User: An arginine on a helix of my target, a bacterial DUF3173 domain-containing protein, sits cradled by a nanobody's CDR3 loop. What holds the two proteins together?

Target: MVITKNELMKLGYGKYQSERIIRQAKAIMVSKSYTYYENRRLGLVPVESVEEVLDMKIEVEEDFQNHG

Starting nanobody: EVQLLESGGGEVQPGGSLRLSCAASGFTIDNYLLSWYRQAPGKQREWVSTILRSGRTLYAESVKGRFTISRDNAKNTLYLQMSSLRAEDTAVYYCAAIDLSDIDAPLETYWGQGTLVTVKP

This is the structural model for those sequences.
Amino acid sequence: MVITKNELMKLGYGKYQSERIIRQAKAIMVSKSYTYYENRRLGLVPVESVEEVLDMKIEVEEDFQNHG
Amino acid sequence: EVQLLESGGGEVQPGGSLRLSCAASGFTIDNYLLSWYRQAPGKQREWVSTILRSGRTLYAESVKGRFTISRDNAKNTLYLQMSSLRAEDTAVYYCAAIDLSDIDAPLETYWGQGTLVTVKP
Repeated sequence: MVITKNELMKLGYGKYQSERIIRQAKAIMVSKSYTYYENRRLGLVPVESVEEVLDMKIEVEEDFQNHG
Repeated sequence: EVQLLESGGGEVQPGGSLRLSCAASGFTIDNYLLSWYRQAPGKQREWVSTILRSGRTLYAESVKGRFTISRDNAKNTLYLQMSSLRAEDTAVYYCAAIDLSDIDAPLETYWGQGTLVTVKP
């Protein structure tokens, strides 16, 4: 599953905070040798990488409605 | 100018310990994602560990429980404490940094020169 800053904003993060979370998630992917994520225009990251940044589980849209 | 300088490598017996250091100059490590990698002869460089700005630590499964990444912002230095060393840990170890501060810039990795760790048979 992939996630963008828009999903983070729906969870209550501010716009700037969401952009910083995505950048950190991209940096984790780059650090693990996924050089695809070096691209500044790429706004999609694996949910797992965001979960690593935040140290929490992220509920994706497919599991929508049930979590408030 | 951004520079990373690793130190602390050497020869060690199986089961032994080493502490690697990576001194940064030309930038402060506060807003960087910092990582250790290693490259054994004839193999691709592999990720070992990452420390986030928050202090959250991530490890490759092969080193989890044996290696500890840490940082000292006052000394501008990244560390890797290695214990329970095995022959397969023999490699050149590199530190690396990724600037997190400019969200519009491409992510580029800055590399150190490497320090050799040899675990004797």

Advisor: Every structure and binding outcome here is a prediction from a modelled interface, not a measurement. Numbering each chain sequentially, with no antibody scheme, that arginine is Arg23. It hydrogen-bonds to the backbone of binder Asp99, Leu100, Asp102 and Ala105. Further along the helix, target Ala27, Ile28 and Val30 meet the binder's hydrophobic side chains.

User: Binder Pro106 only grazes target Arg23, Glu38 and Arg40. What happens to binding if we go with Pro106 to Asp?

Advisor: It is predicted to improve, making this mutant the best design so far. Asp106 forms a salt bridge with target Arg40 and a hydrogen bond to its backbone. Proline's side chain can offer neither, which probably explains the gain, even though binder Ile103 loses its packing against target Arg20.

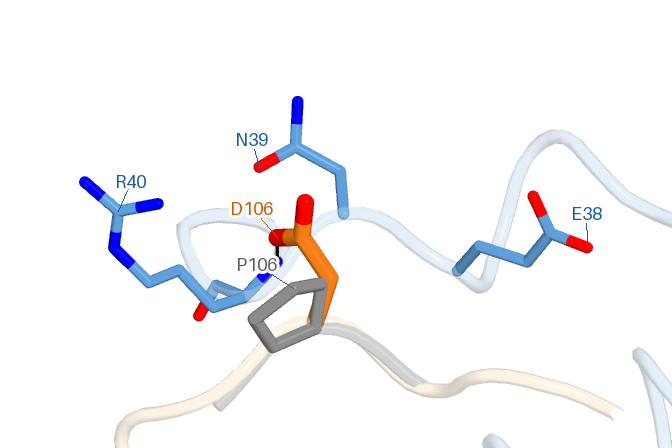
Pro106 to Asp beside target Glu38, Asn39 and Arg40, with the old side chain gray, the new one orange and target residues blue. Each close-up shows one of several predicted models, with close polar atoms joined by dashes; some don't hold up in repeat predictions, and the text doesn't count them.

User: Binder Leu58 rests against target Ile28 and Glu52, while Ser101 brushes Arg23. Is binding preserved with Leu58 to Ile and Ser101 to Met?

Advisor: Yes, it is essentially preserved in the prediction, and neither mutation is kept. Met101 gains packing and a backbone hydrogen bond with target Arg20, but Ile58 makes only glancing contact and binder Leu100 loses its bond to Arg23. These changes may cancel.

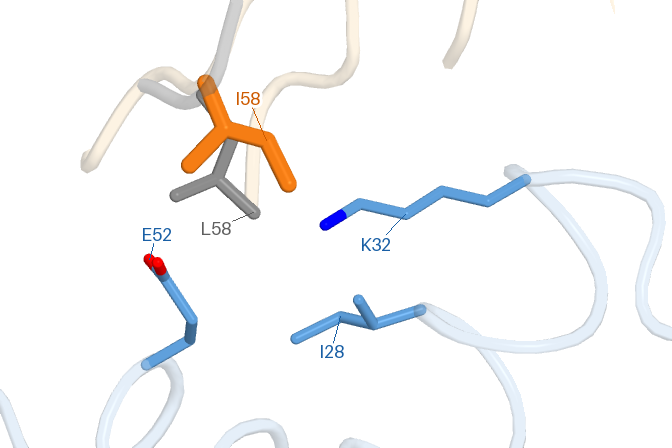
Leu58 to Ile, with target Ile28, Lys32 and Glu52.

User: Binder Leu107 lies against target Arg23, Lys26, Ala27 and Glu38, pairing backbones with Glu38. Does Leu107 to Ile reduce affinity?

Advisor: No, predicted affinity stays about level, so leucine remains. Isoleucine keeps the backbone bond and trades target Arg23 for Val30, while binder Leu100 loses its bond to Arg23. This patch seems to accept either hydrophobic shape.

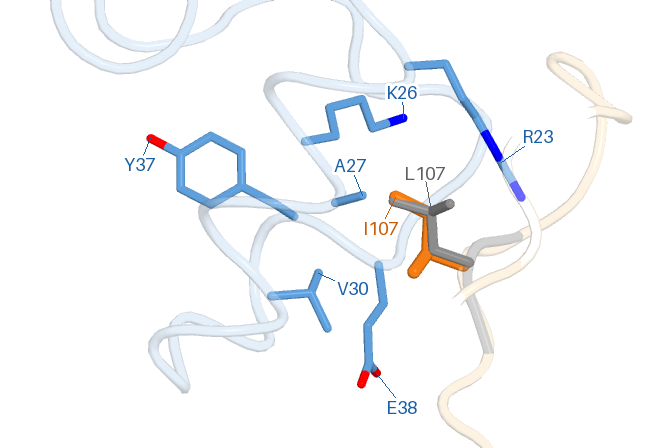
Leu107 to Ile, with target Lys26, Ala27, Val30 and Glu38.

User: Binder Asp102 bonds to target Arg23 through its backbone. Does Asp102 to Thr tend to improve or spoil binding?

Advisor: It seems to do neither in the model, and is not adopted. Thr102 keeps that bond, which may be why the charge is dispensable. Elsewhere, binder Asp106 gains packing against target Glu38, and Leu100 loses its bond to Arg23.

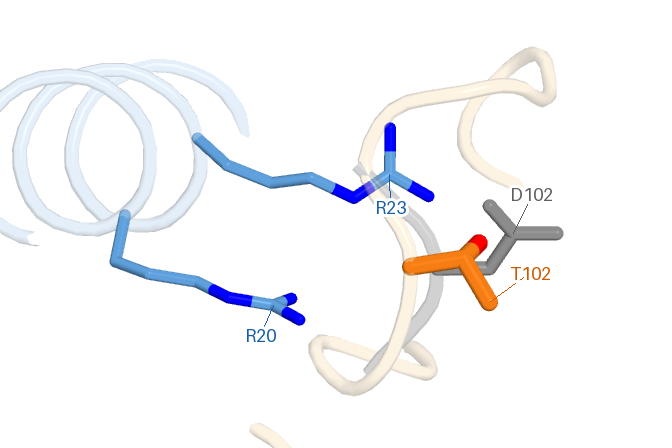
Asp102 to Thr, with target Arg20 and Arg23.

User: Binder Leu33, in CDR1, covers target Ala27 and Ile28. Is the Leu33 to Ser mutant stronger or weaker than the best design so far?

Advisor: Neither; it is predicted to bind equivalently, and Leu33 stays. The small serine only skims target Ala27 and Ser31. The contacts do not explain why the lost packing costs so little.

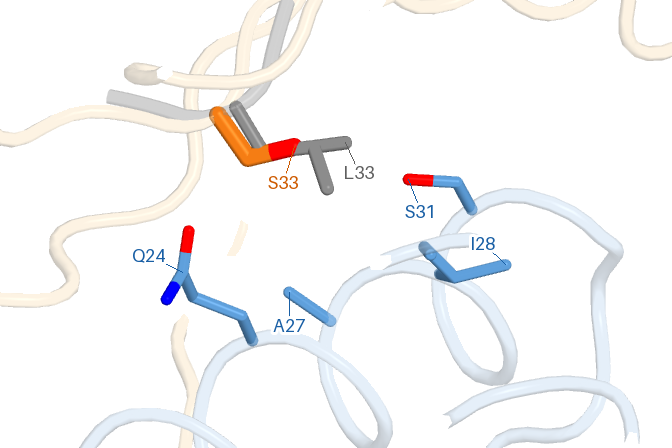
Leu33 to Ser, with target Gln24, Ala27, Ile28 and Ser31.

User: Binder Leu100 touches target Gln24 and bonds to Arg23, while Leu107 lies on the helix and bonds to Glu38. What happens with Leu100 to Phe plus Leu107 to Pro?

Advisor: Predicted binding gets far weaker, and both are dropped. The mutant cannot be placed reliably on the target, so its contacts are unknown. Proline lacks the amide hydrogen that backbone pairing may need, and phenylalanine may be too bulky, but their effects cannot be separated.

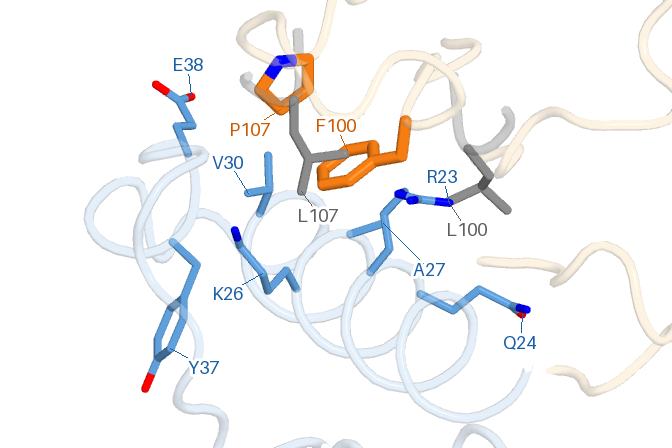
Leu100 to Phe and Leu107 to Pro, with target Arg23, Gln24, Ala27 and Glu38.

User: Binder Thr28 has no lasting target contact, and Asp106 holds target Arg40. Is binding preserved with Thr28 to Ser and Asp106 to Pro?

Advisor: No, it is predicted to fall, so neither is kept. Ser28 likewise finds no steady partner. Pro106 leans on Arg40 without the salt bridge or hydrogen bond, the likely cause given the earlier comparison of proline and aspartate.

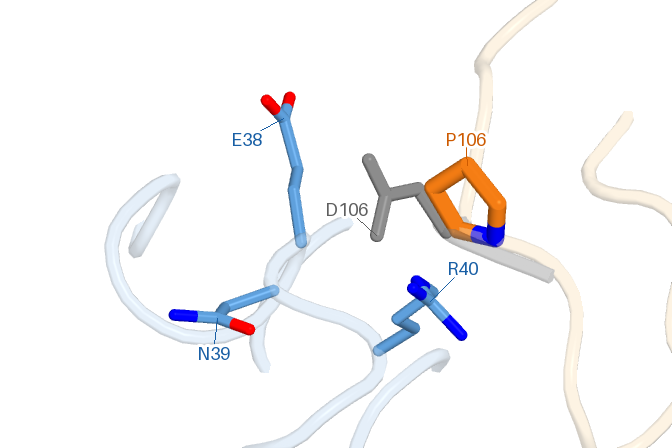
Asp106 to Pro, with target Glu38, Asn39 and Arg40.

User: Does changing that same partner of target Arg40, binder Asp106 to Tyr, reduce affinity?

Advisor: Yes, it reduces predicted affinity, and Asp106 stays. Tyrosine packs against target Glu38 and hydrogen-bonds to it, and binder Ile103 regains target Arg20. These contacts apparently do not make up for letting go of Arg40.

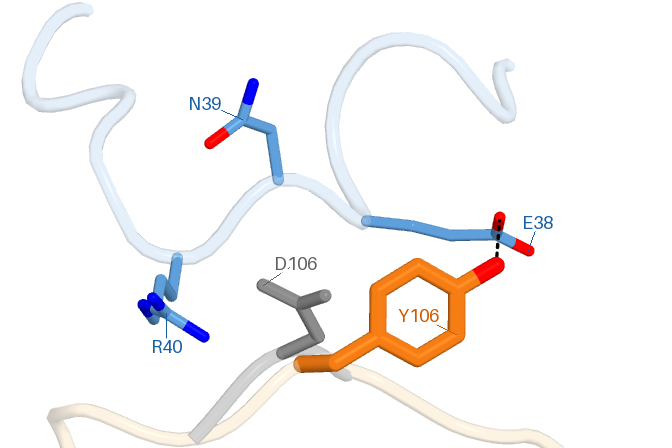
Asp106 to Tyr, with target Glu38, Asn39 and Arg40.

User: Binder Ser35 scarcely reaches target Ser31, and Ile103 sits against Glu19 and Arg23. Do Ser35 to Arg and Ile103 to Leu together improve or spoil binding?

Advisor: They spoil it badly in the prediction and are discarded. No dependable arrangement of the complex emerges. A long, charged arginine may fit poorly in the interface, or leucine may unsettle the loop around Arg23; neither is isolated.

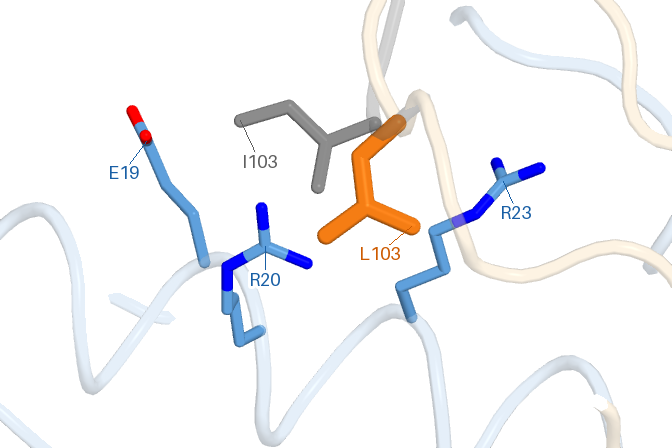
Ile103 to Leu, laid onto the earlier design's pose, with target Glu19, Arg20 and Arg23.

User: Binder Leu100 and Ala105 both bond to target Arg23, and Leu100 also meets Gln24. Do Leu100 to Glu and Ala105 to Asp make a stronger binder or a weaker one?

Advisor: A weaker one, as modelled, so the pair is left behind. Both backbone bonds survive, but Glu100 lies against target Ala27 instead of Gln24. A charge beside that nonpolar surface could be costly, though Asp105 may also contribute.

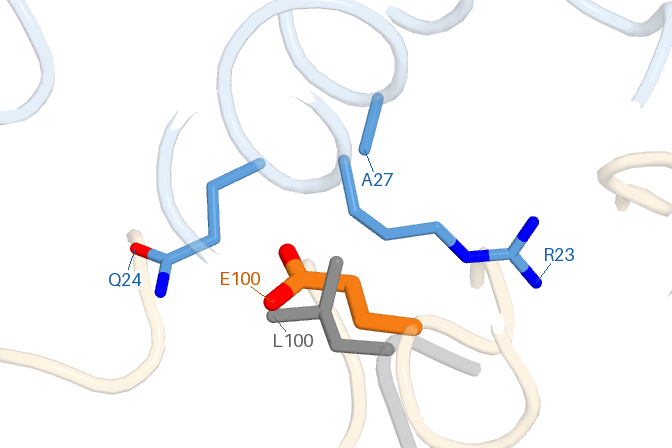
Leu100 to Glu, with target Arg23, Gln24 and Ala27.

User: With binder Leu100 on target Arg23 and Gln24, and Asp106 on Arg40, what happens if we go with Leu100 to Val and Asp106 to Leu?

Advisor: Computed binding gets much weaker, and neither is retained. Val100 still meets Gln24 but loses the Arg23 bond, and Leu106 gives up Arg40. Binder Leu107 loses its backbone bond to target Glu38 and Ile98 leaves Ala27, although Ile103 regains Arg20. Together the mutations seem to loosen much of CDR3.

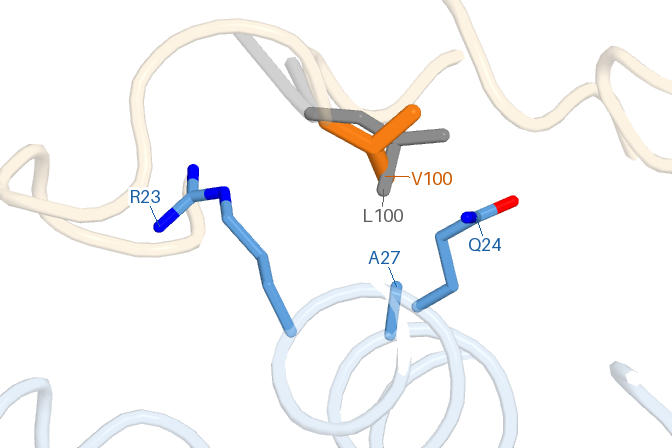
Leu100 to Val, with target Arg23, Gln24 and Ala27.

User: Binder Leu58 contacts target Ile28 and Glu52. Is binding preserved in the Leu58 to His mutant?

Advisor: Yes, predicted binding is essentially unchanged, and Leu58 stays. Histidine packs only against Glu52, and binder Arg56 loses its hydrogen bond to that residue's backbone. This part of CDR2 appears tolerant.

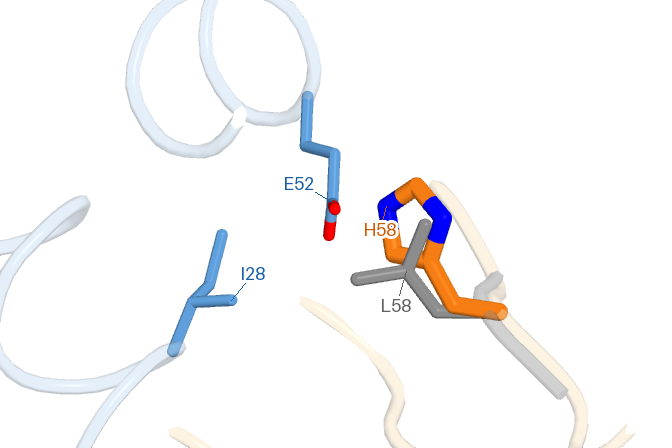
Leu58 to His, with target Ile28 and Glu52.

User: Binder Asn31 has no consistent target contact, and Ser35 just brushes target Ser31. Do Asn31 to Asp and Ser35 to Tyr reduce affinity?

Advisor: No, they raise predicted affinity, and both join Asp106 in the best design so far. Tyr35 packs against target Ser31, while binder Tyr37 loses its packing and hydrogen bond there. Asp31 has no steady contact in this mutant. The ring may fill space that serine leaves open, or the added negative charge may suit the arginine-rich helix; neither can take sole credit.

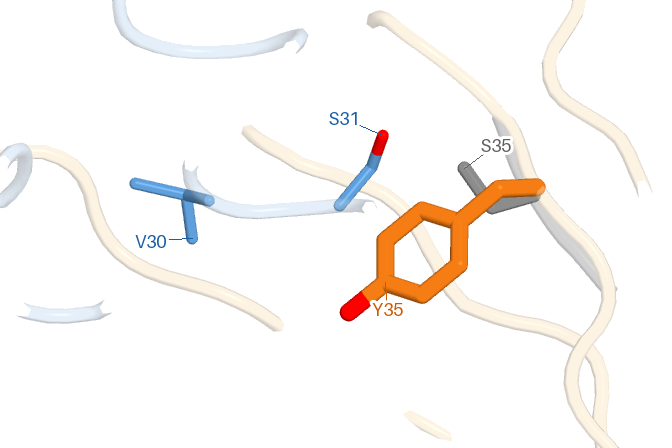
Ser35 to Tyr, with target Val30 and Ser31.

User: Binder Leu33 covers target Ala27 and Ile28, and Ser101 grazes Arg23. Do Leu33 to Gln and Ser101 to Glu tend to improve or spoil binding?

Advisor: They are predicted to spoil it severely and are not kept. Gln33 retains only Ala27, and Glu101 hardly reaches target Arg20 and Arg23. Binder Leu58 leaves target Ile28 and Ile98 leaves Ser31, though binder Tyr35 and Tyr37 gain hydrogen bonds to the helix backbone. Uncovering Ile28 might matter, but serine at 33 is tolerated in an earlier design, so the size of the drop is unexplained.

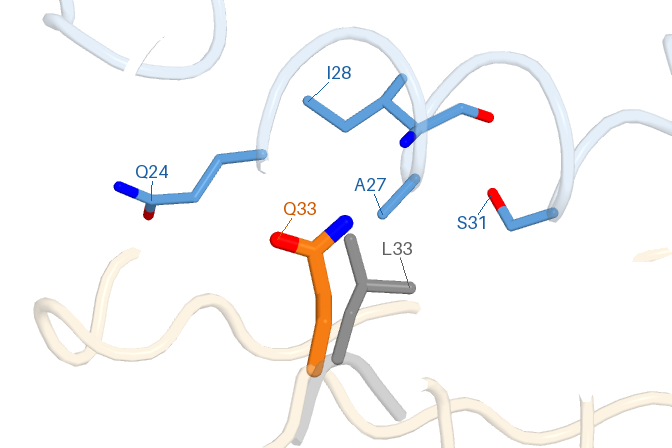
Leu33 to Gln, with target Gln24, Ala27, Ile28 and Ser31.

User: In the best design so far, binder Asp106 bonds to the backbone of target Arg40. Does Asp106 to Pro alone give a stronger binder or a weaker one?

Advisor: A weaker one, by prediction, so aspartate stays. Proline only skims target Arg23, Glu38 and Arg40. Since Asp106 shows no salt bridge in this background, the hydrogen bond itself probably matters.

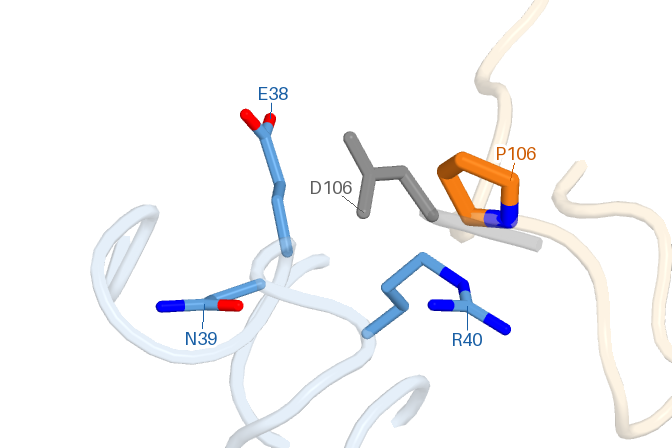
Asp106 to Pro, with target Glu38, Asn39 and Arg40.

User: Binder Ala105 bonds to target Arg23, while Leu107 meets Arg23, Lys26 and Ala27 and pairs backbones with Glu38. What happens with Ala105 to Glu and Leu107 to Ile?

Advisor: Predicted binding improves, and both are carried forward. Both backbone bonds persist, and Ile107 nestles against target Lys26, Ala27, Val30 and Glu38. Binder Ile103 regains target Arg20, while Ile98 leaves Ser31 and Leu100 loses its Arg23 bond. Ile107 alone is neutral in an earlier design, so Glu105 may help by bringing negative charge near the target's arginines. It forms no salt bridge, however, and the gain may need the combination.

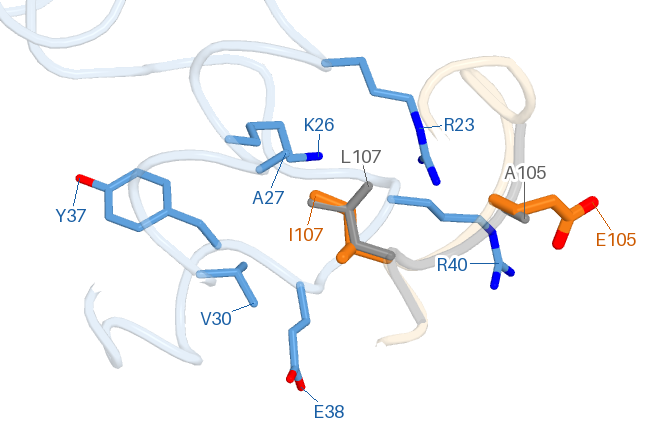
Ala105 to Glu and Leu107 to Ile, with target Arg23, Lys26, Val30, Glu38 and Arg40.

User: Which design is best overall?

Advisor: The one combining Asn31 to Asp, Ser35 to Tyr, Ala105 to Glu, Pro106 to Asp and Leu107 to Ile: EVQLLESGGGEVQPGGSLRLSCAASGFTIDDYLLYWYRQAPGKQREWVSTILRSGRTLYAESVKGRFTISRDNAKNTLYLQMSSLRAEDTAVYYCAAIDLSDIDEDIETYWGQGTLVTVKP

It is predicted to bind far better than the starting nanobody. In its confidently modelled interface, target Arg20 also forms a salt bridge with binder Asp31 and a hydrogen bond to the backbone of Leu100.

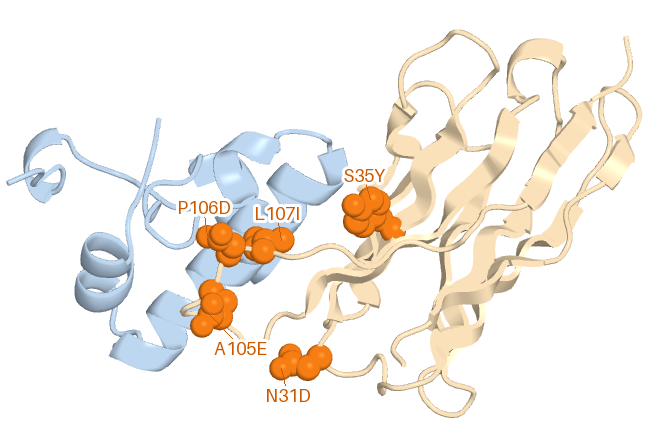
The final complex, with the target pale blue, the binder pale orange and the mutated side chains as orange spheres.

User: So what does this target want from a binder?

Advisor: The predictions favor a CDR3 whose backbone surrounds target Arg23, through binder positions 99, 102 and 105. The clearest side-chain preference is aspartate at 106, bonding to target Arg40. Next door, leucine or isoleucine at 107 covers the helix while pairing backbones with target Glu38.

Hydrophobic binder residues Leu33, Leu52, Ile98, Leu100 and Ile103 line that helix, while binder Thr50 bonds to target Ser31 and Arg56 pairs with Asp55, though not all are tested. Binder Tyr35 with Asp31, and Glu105 with Ile107, are favored as pairs. Positions 58 and 102 tolerate the replacements tried.

The predictions argue against proline or tyrosine at 106. Other warnings apply only to pairs: Phe100 with Pro107, Val100 with Leu106, Arg35 with Leu103, Glu100 with Asp105, and Gln33 with Glu101. Those last two suggest that, even against an arginine-rich site, added negative charge is not enough, and the packing along the helix needs to be preserved with it.